Nanobody design against a four helix bundle protein

The target was a four helix bundle protein from unclassified Acidobacteriota.

Target sequence: MGEEAELLKARSMKFALDVCALIKQLPYEEPGPTVRRQLAKSSTSVAFNYRAACRGRSHAEYTAKIGVVAEESDETLGWLECIEAAKLISQTKLADLLQEAKELCAIFSASYGTARRKEGGNSR

Starting nanobody, numbered sequentially rather than by an antibody scheme: ELQLVESGGGLVQAGGSLTVSCAASGRTFKIKIEAWSRQAPGKERELVAGIFYDGSKFYADTVKGRFTISRDNAKNTLYLQMNSLKPEDTAMYYCAALASTREEYGDPIVYWGQGTQVTVSG

Predicted complex (target, then binder):
């Protein structure tokens, strides 16, 4: 897991905190409250499940946990895309965090794919 | 390619202070985190402190209140000010940068320096 994993833990926690700050700007009327609740949950899930994956003692445990991280990162990206499409927060406020969500989703999806290939006995 | 060069290490008495520097040069994608790690003899490398692209900072519990990370953007240099040094702070200190890579989705790029030795006697 090494130092790369430690940096990625810090990055994913920062992301979750930034999402939690962003969603305070959502409107009081629906769908604001619903999106706020779902994003707070999914973004913090990314960070905490990645920490859990790094604590795993076996490859199988890591693979299962990183799969959850990949799913939660995709859900987080999806909710941010909904914010963008419904124009609930301005593009200028959303753009950087939306890009970070895309990058983390790609990173964790790739990590899951790699972990599954090694579990199946094939590289890459 | 981004290159990181640490300097400022040395021998210092327990209770003393020391600042290590990391000069960055070359090209890379957007930097997300700049950080200091350390590796003591016989131990695994541990993350000591980091600074995010927006200037917010984080520290390992073992150094909170004693170490300060900072960045001089004009000099493109990362600093770690270490105060109240203890013998257990003896380690090789490494600078690191985590970069974003748009062309290589799925794998973060981490750059490392060669390290600078800090030895705390007493």
């Amino acid at each position: 897991m090494g130092e790369e994993a430690e940096l990625l833990k810090a990055r994913s926690m920062k992301f979750a905190l930034d999402v939690c700050a962003l969603i305070k700007q959502l409107p009081y009327e629906e769908p604001g409250p619903t999106v706020r609740r779902q994003l707070a949950k999914s973004s913090t899930s990314v960070a905490f499940n990645y920490r859990a994956a790094c604590r795993g003692r076996s490859h199988a445990e890591y693979t299962a946990k990183i799969g959850v991280v990949a799913e939660e990162s995709d859900e987080t990206l999806g909710w941010l895309e909904c914010i963008e499409a419904a124009k609930l927060i301005s593009q200028t406020k959303l753009a950087d965090l939306l890009q970070e969500a895309k990058e983390l989703c790609a990173i964790f999806s790739a990590s899951y794919g790699t972990a599954r290939r090694k579990e199946g006995g094939n590289s890459r | 390619e981004l290159q990181l060069v640490e300097s400022g290490g040395g021998l210092v008495q327990a209770g003393g202070s020391l600042t290590v520097s990391c000069a960055a040069s070359g090209r890379t994608f957007k930097i997300k985190i700049e950080a200091w790690s350390r590796q003591a003899p016989g131990k695994e490398r541990e993350l000591v402190a980091g600074i995010f692209y927006d200037g917010s900072k984080f520290y390992a519990d073992t150094v909170k209140g004693r170490f300060t990370i900072s960045r001089d953007n004009a000099k493109n240099t990362l600093y770690l000010q270490m105060n109240s040094l203890k013998p257990e702070d003896t380690a090789m200190y490494y600078c690191a940068a985590l970069a974003s890579t748009r062309e290589e989705y799925g794998d973060p790029i981490v750059y490392w320096g060669q390290g600078t030795q800090v030895t705390v006697s007493g």

Every structure and outcome here came from prediction, not from measurement.

Round 1. The starting design was the first template and received p.Ala35Phe/p.Ser100Asn. Ala35 in CDR1 had grazed target Leu7, and Ser100 in CDR3 had hydrogen-bonded to target Glu103. Computed binding went down sharply. Asn100 kept that bond and Phe35 settled against Leu7, but binder Lys32, Leu98 and Val110 lost their packing on target Arg11, Leu7 and Glu4, respectively. The added ring may have crowded its neighbours.

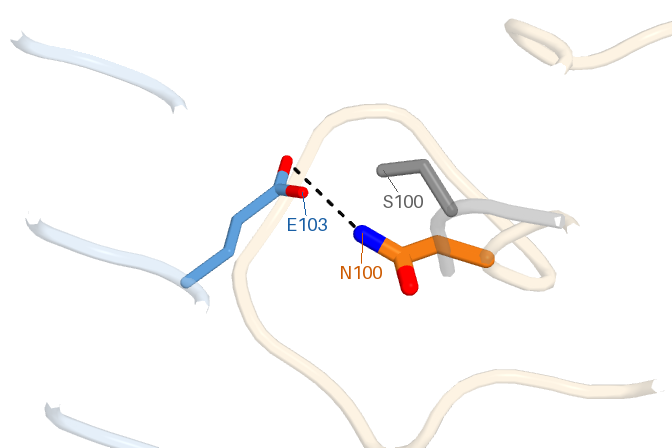
Close-up of p.Ser100Asn, with the old side chain gray, the new one orange and target Glu103 blue. These views use one predicted model apiece and draw its polar contacts as dashes; only those that persist from model to model count as bonds in the text.

Round 2. In p.Phe29Ser/p.Arg102Glu/p.Gly106Ala/p.Val110Ile, only CDR3 Val110 had made firm contacts, with target Glu4 and Leu7. Binder Gly106 had brushed target Ala106, Ile107 and Ala110. Predicted binding was much weaker, and no reliable pose emerged. The earlier contacts did not explain so large a loss.

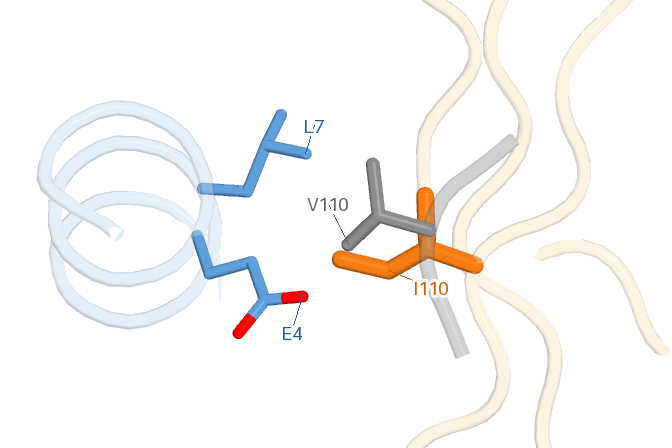
Close-up of p.Val110Ile with target Glu4 and Leu7.

Round 3. The substitutions p.Phe52Asp/p.Leu98Trp/p.Gly106Ile/p.Pro108Asn spanned two loops. CDR2 Phe52 had rested on target Ala10 and Lys14. In CDR3, Leu98 had covered target Leu7 and Arg11, while Pro108 and, lightly, Gly106 had met target Ile107. The set was predicted to be very harmful, and the nanobody could not be placed with confidence. Changing the size or polarity of several nonpolar contacts probably spoiled the fit.

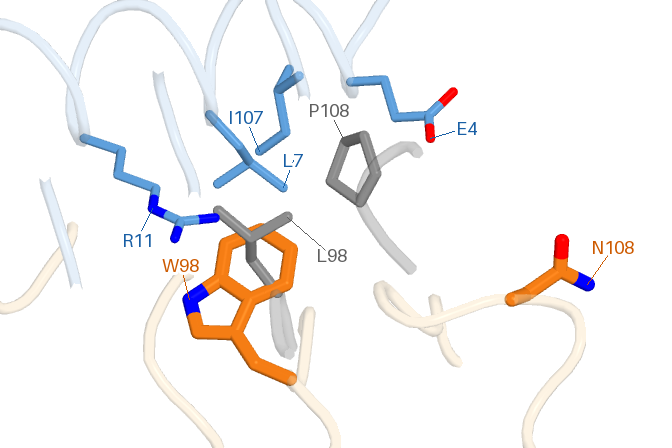
The p.Leu98Trp/p.Pro108Asn side chains, overlaid on the template pose with target Glu4, Leu7, Arg11 and Ile107.

Round 4. Next came p.Tyr53Phe/p.Asp54Asn/p.Leu98Ile/p.Arg102Asp. CDR2 Asp54 had formed a salt bridge with target Lys14, and Leu98 had lain against target Leu7 and Arg11; the other two had no stable partners. Computed binding fell steeply, leaving no dependable pose. Asparagine removed the bridging charge and isoleucine moved a branch toward the backbone, so even these modest changes could have mattered.

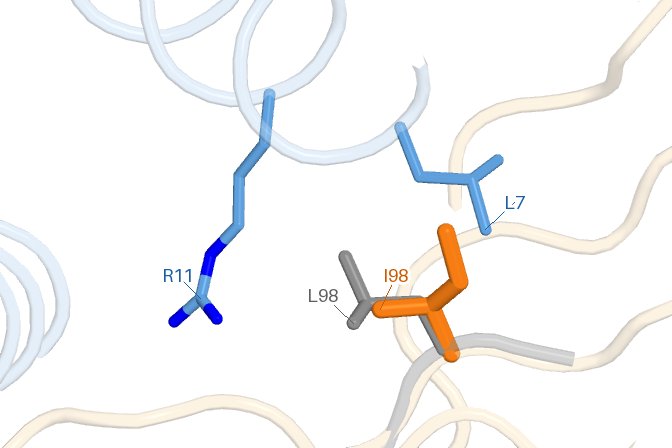
The p.Leu98Ile substitution, overlaid on the template pose with target Leu7 and Arg11.

Round 5. The pair p.Phe52Asn/p.Arg102His replaced the ring lying on target Ala10 and Lys14, plus a CDR3 arginine without steady contacts. Predicted binding was far weaker, and the pose was uncertain. A small amide probably could not replace a ring covering alanine and the hydrocarbon stem of lysine, although His102 may have contributed.

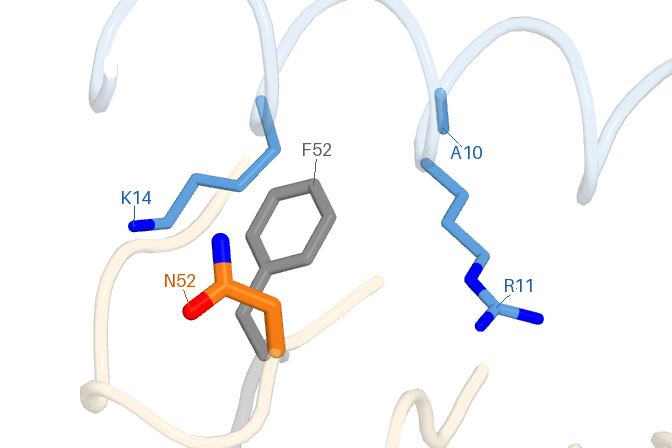
The p.Phe52Asn substitution, overlaid on the template pose with target Ala10, Arg11 and Lys14.

Round 6. The set p.Lys30Gly/p.Ala99Lys/p.Tyr105Pro/p.Gly106Ala altered one CDR1 and three CDR3 positions. Gly106 had skimmed the target around Ile107, and the rest had no lasting contacts. Computed binding went up, and this design became the template. Lys99 just reached target Arg11, the other new residues made no steady contact, and binder Phe52 gained packing on Arg11. An indirect effect on loop shape was plausible, but no single substitution could be credited.

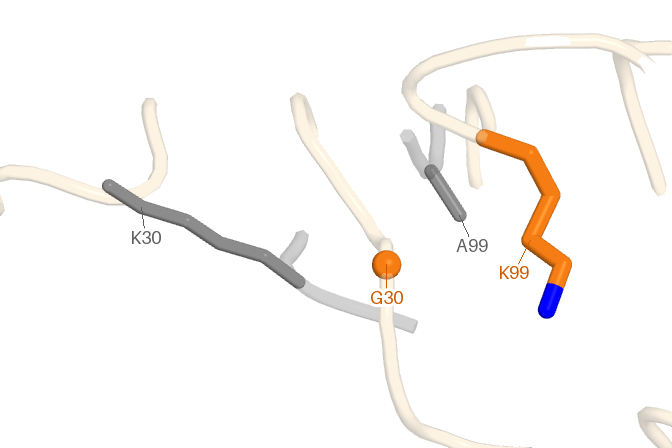
Close-up of p.Lys30Gly/p.Ala99Lys, with no target residue near enough to draw.

Round 7. The new template received p.Phe58Val/p.Leu98Trp/p.Ser100Trp/p.Val110Glu. CDR2 Phe58 had touched target Ala10; Leu98, target Leu7, Leu8 and Arg11; and Val110, target Glu4 and Leu7. Ser100 now had a backbone hydrogen bond to Arg11. The combination was predicted to be strongly harmful. In a shifted pose, Trp98 and Trp100 lay on target Ile107 and Glu103, Val58 only grazed Leu7, and Glu110 pressed against the like-charged Glu4. Added bulk and charge repulsion probably displaced the nonpolar patch.

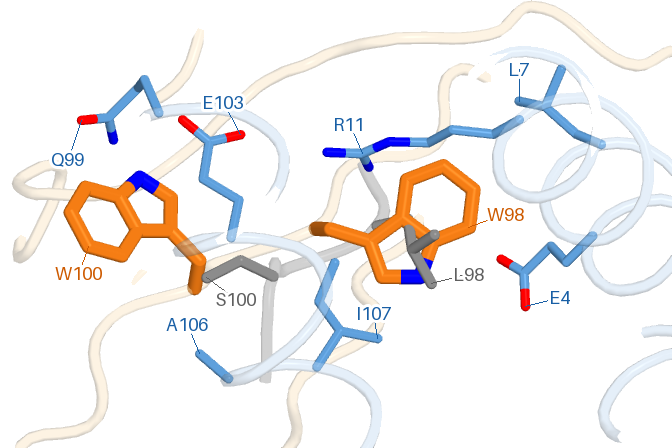
The p.Leu98Trp/p.Ser100Trp substitutions near target Leu7, Arg11, Glu103 and Ile107, with the template overlaid on the new pose.

Round 8. With p.Glu103Arg/p.Pro108Arg, arginine entered two CDR3 positions that had no stable contacts in this template. Predicted binding was weaker. Binder Arg103 brushed target Ser109, Arg108 found no partner, and binder Val110 lost its packing on target Leu7. The extra positive charge may have rearranged the loop at the expense of that contact.

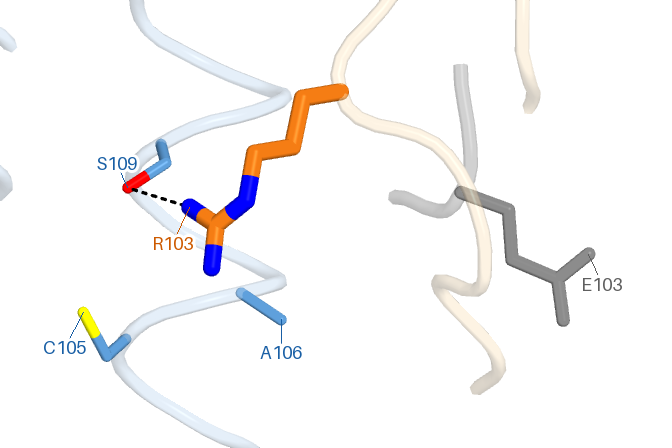
The p.Glu103Arg substitution near target Cys105, Ala106 and Ser109, with the template overlaid on the new pose.

Round 9. The set p.Lys32Arg/p.Ser56Asp/p.Ser100Val/p.Thr101Asp involved all three loops. CDR1 Lys32 had bridged target Glu100 and Glu103 while lying against target Arg11, Ser100's hydrogen-bond partner. CDR2 Ser56 had grazed target Lys14, and CDR3 Thr101 had rested on target Glu103. Computed binding went down. The pose moved, and although Asp56 gained a salt bridge to Lys14, Arg32 bridged only Glu103, Val100 lacked the hydrogen bond and Asp101 had no steady contact. Those losses apparently outweighed the gain.

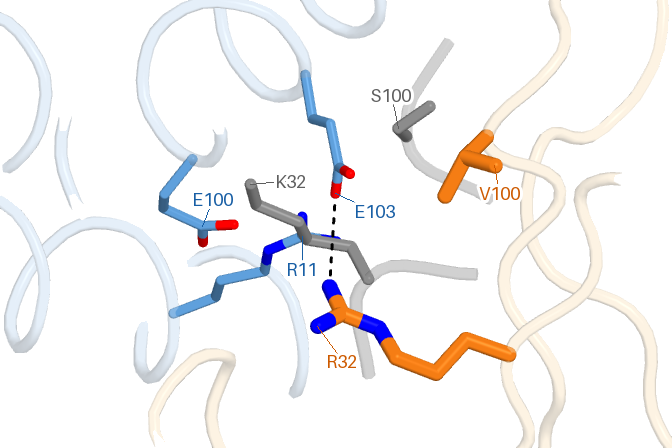
The p.Lys32Arg/p.Ser100Val substitutions near target Arg11, Glu100 and Glu103, with the template overlaid on the new pose.

Round 10. Here p.Ser100Val/p.Thr101Asp appeared alone, replacing the residues that had bonded to target Arg11 and leaned on target Glu103. The pair was predicted to be harmful. The nanobody shifted, Val100 made only glancing contacts and Asp101 made no stable ones. Binder Glu34 gained a salt bridge to Arg11, but Lys32 lost its bridge to target Glu100 and Ile33 left target Leu7. Repulsion between Asp101 and target Glu103 was one possible cause.

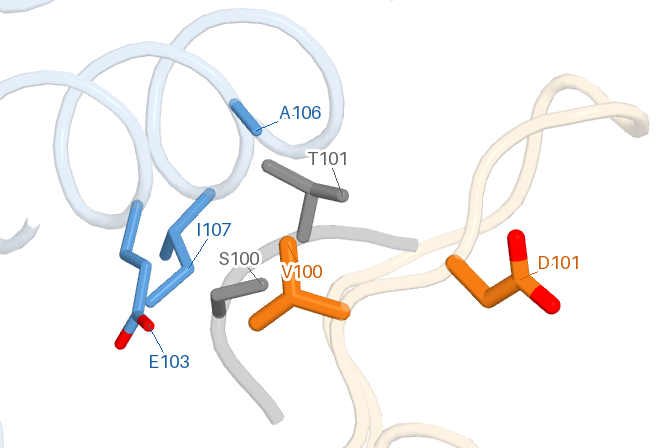
The p.Ser100Val/p.Thr101Asp substitutions near target Glu103, Ala106 and Ile107, with the template overlaid on the new pose.

Round 11. Before p.Phe58Ile/p.Ala96Arg/p.Ser100Ile/p.Ile109Leu, Phe58 had covered target Ala10. In CDR3, Ala96 had skimmed target Leu7, Ser100 had bonded to target Arg11, and Ile109 had spanned target Glu4 and Ile107. Predicted binding weakened. In the altered pose, Arg96 lay on Glu4 and Leu7 and Ile100 on target Glu103, while Ile58 and Leu109 made only light contact. Binder Lys32 lost target Arg11 and Glu100, suggesting that the new packing was a poor exchange.

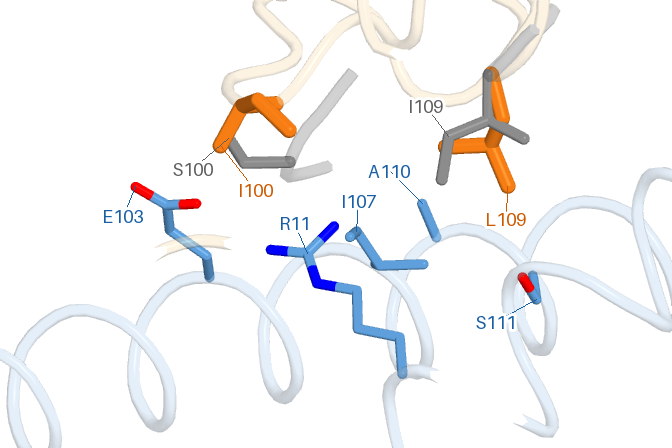
The p.Ser100Ile/p.Ile109Leu substitutions near target Arg11, Glu103, Ile107, Ala110 and Ser111, with the template overlaid on the new pose.

Round 12. The set p.Lys32Arg/p.Ser100Val/p.Thr101Asp/p.Val110Ile revisited three residues facing target Arg11, Glu100 and Glu103, along with the valine on target Glu4 and Leu7. Computed binding declined. Arg32 held both salt bridges this time, but the pose shifted, Asp101 had no partner, Ile110 kept only Glu4, and binder Ile33 and Phe58 lost packing. Those bridges were seemingly not enough to offset the p.Ser100Val/p.Thr101Asp pair.

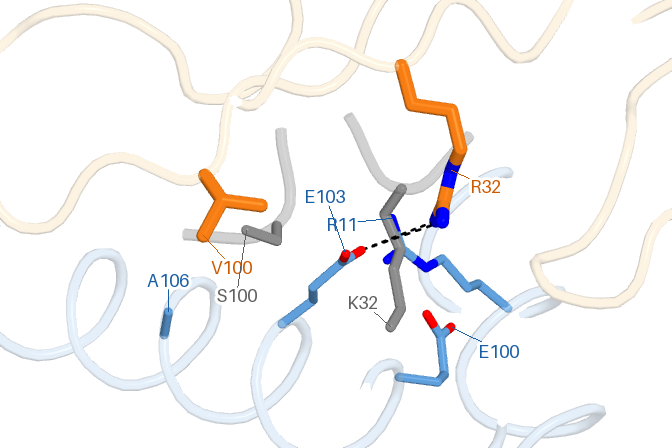
The p.Lys32Arg/p.Ser100Val substitutions beside target Arg11, Glu100, Glu103 and Ala106, with the template overlaid on the new pose.

Round 13. The pair p.Ser56Asp/p.Pro108Arg replaced a serine at the edge of target Lys14 and a proline without steady contacts. It was predicted to be helpful, and both substitutions entered the template. Asp56 packed against Lys14 and joined binder Asp54 in salt-bridging it, despite the nearby target Asp18. Arg108 had no partner, and binder Ala96 replaced Trp112 against target Glu3. The added bridge was the likeliest reason, though neither substitution was tested alone.

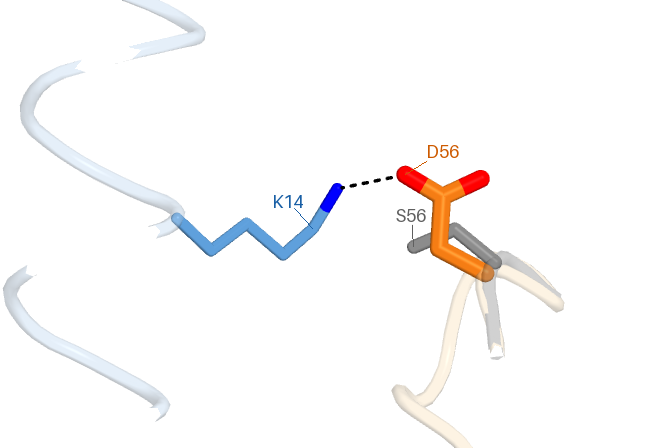
Close-up of p.Ser56Asp with target Lys14.

Round 14. This template received p.Ser100Val/p.Val110Leu. Ser100 had held its backbone bond to target Arg11, and Val110 had touched target Glu3, Glu4 and Leu7. The pair was predicted to be harmless, but brought no clear gain and was not kept. In a shifted pose, Val100 sat on target Ala106, Ile107 and Ala110, while Leu110 kept only Glu4. Binder Glu34 bridged Arg11 as Lys32 lost target Glu100, so gains and losses may have balanced. The tolerance of Val100 cast suspicion on Asp101 in earlier rounds, although the backgrounds differed.

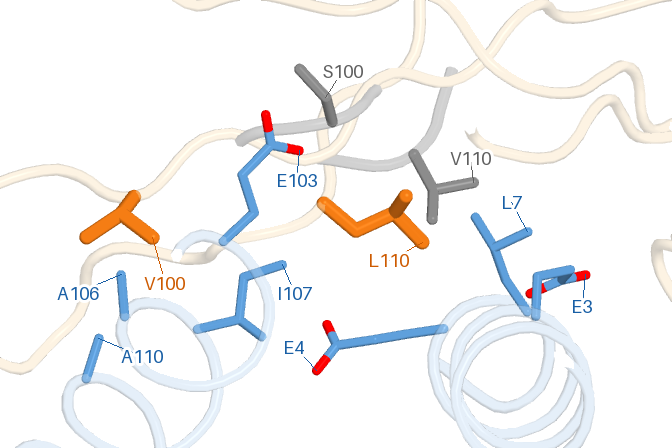
Close-up of p.Ser100Val/p.Val110Leu with target Glu3, Glu4, Leu7, Glu103, Ala106, Ile107 and Ala110.

Round 15. The set p.Tyr53Pro/p.Asp54Ser/p.Ser100Glu/p.Arg102Lys changed CDR2 and CDR3. Tyr53 had brushed target Asp96, Asp54 had bridged target Lys14, Ser100 had bonded to target Arg11, and Arg102 by now bridged target Glu4. Computed binding dropped heavily, with no trustworthy pose. Losing Asp54's charge, constraining CDR2 with proline or bringing a glutamate near the target's acids could each have contributed.

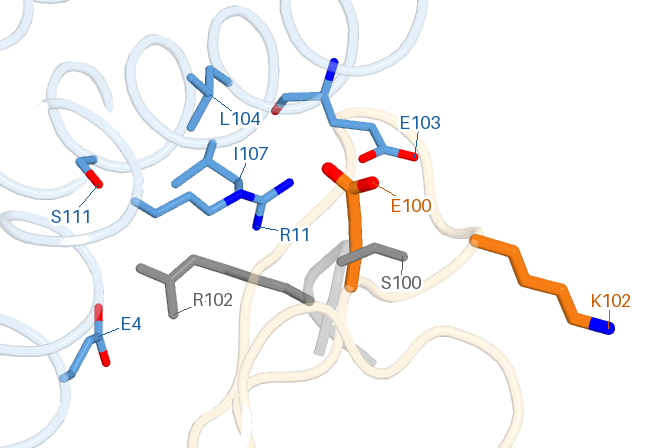
The p.Ser100Glu/p.Arg102Lys side chains, overlaid on the template pose with target Glu4, Arg11, Glu103 and Ile107.

Round 16. In p.Ile33Trp/p.Phe52Arg/p.Tyr53Met/p.Ile109Lys, CDR1 Ile33 had lain on target Leu7 and Arg11; Phe52 on target Ala10, Arg11 and Lys14; and Ile109 on target Glu4 and Ile107. Tyr53 had just reached target Asp96. Predicted binding was much weaker, and the placement was unresolved. Arg52 was probably a poor match for two basic target residues, and Trp33 may have been too large.

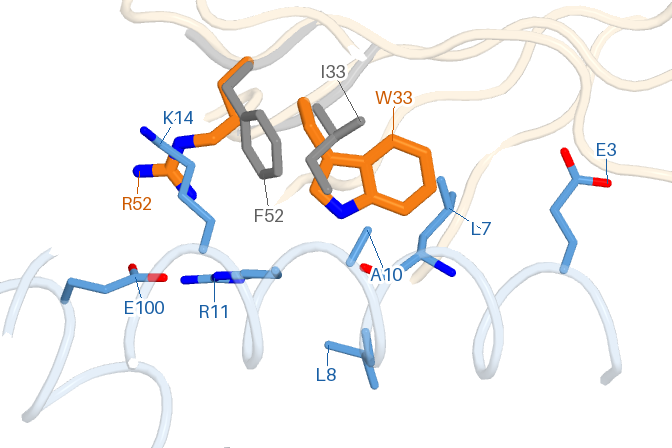
The p.Ile33Trp/p.Phe52Arg side chains, overlaid on the template pose with target Leu7, Ala10, Arg11 and Lys14.

Round 17. The set p.Ile33Gly/p.Asp54Pro/p.Leu98Phe/p.Thr101Asn replaced two aliphatic residues on target Leu7 and Arg11, an aspartate bridging target Lys14, and a threonine grazing target Glu103. It was predicted to be severely harmful and gave no reliable pose. Disturbed packing and a missing salt bridge were plausible causes, but could not be separated.

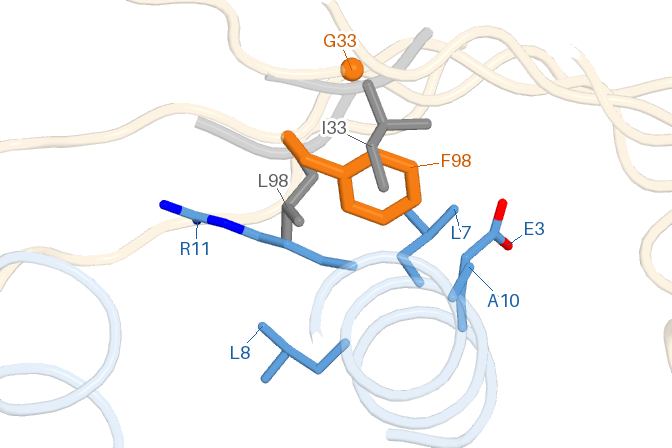
The p.Ile33Gly/p.Leu98Phe side chains, overlaid on the template pose with target Leu7, Leu8, Ala10 and Arg11.

The best design came from round 13 and carried p.Lys30Gly/p.Ser56Asp/p.Ala99Lys/p.Tyr105Pro/p.Gly106Ala/p.Pro108Arg. Its predicted binding was far stronger than the starting design's, and its interface was modelled with confidence.

Final sequence: ELQLVESGGGLVQAGGSLTVSCAASGRTFGIKIEAWSRQAPGKERELVAGIFYDGDKFYADTVKGRFTISRDNAKNTLYLQMNSLKPEDTAMYYCAALKSTREEPADRIVYWGQGTQVTVSG

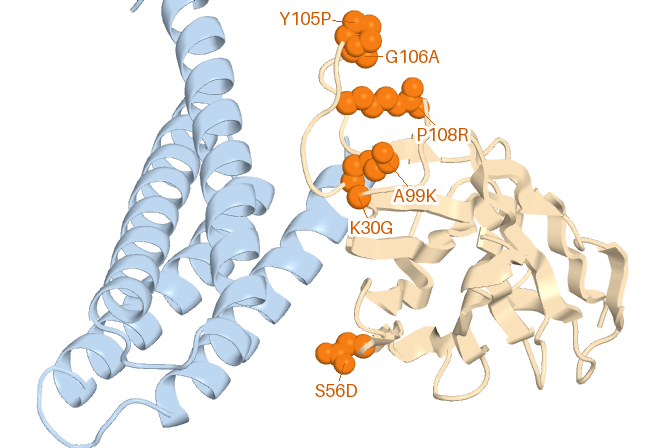
The whole final complex, with the target pale blue, the binder pale orange and side chains that differ from the start as orange spheres.

The predictions favored nonpolar cover over target Leu7, Ala10 and the stems of Arg11 and Lys14. The binder supplied this through aliphatic Ile33, Leu98 and Val110, aromatic Phe52 and Phe58, and framework Leu47, while Ile109 reached target Ile107. Around that patch they favored complementary polar partners: binder Asp54 and Asp56 for target Lys14, Lys32 for target Glu100 and Glu103, Arg102 for target Glu4, and framework Ser37 for target Glu3. Serine suited binder position 100, with valine tolerated in one combination.

The predictions disfavored every set that replaced binder Ile33, Phe52, Asp54 or Leu98, as well as those putting an acid at binder position 101 or 110. Because substitutions always came in groups, these preferences remained inferences, including the possible value of reshaping loop positions that made little contact with the target.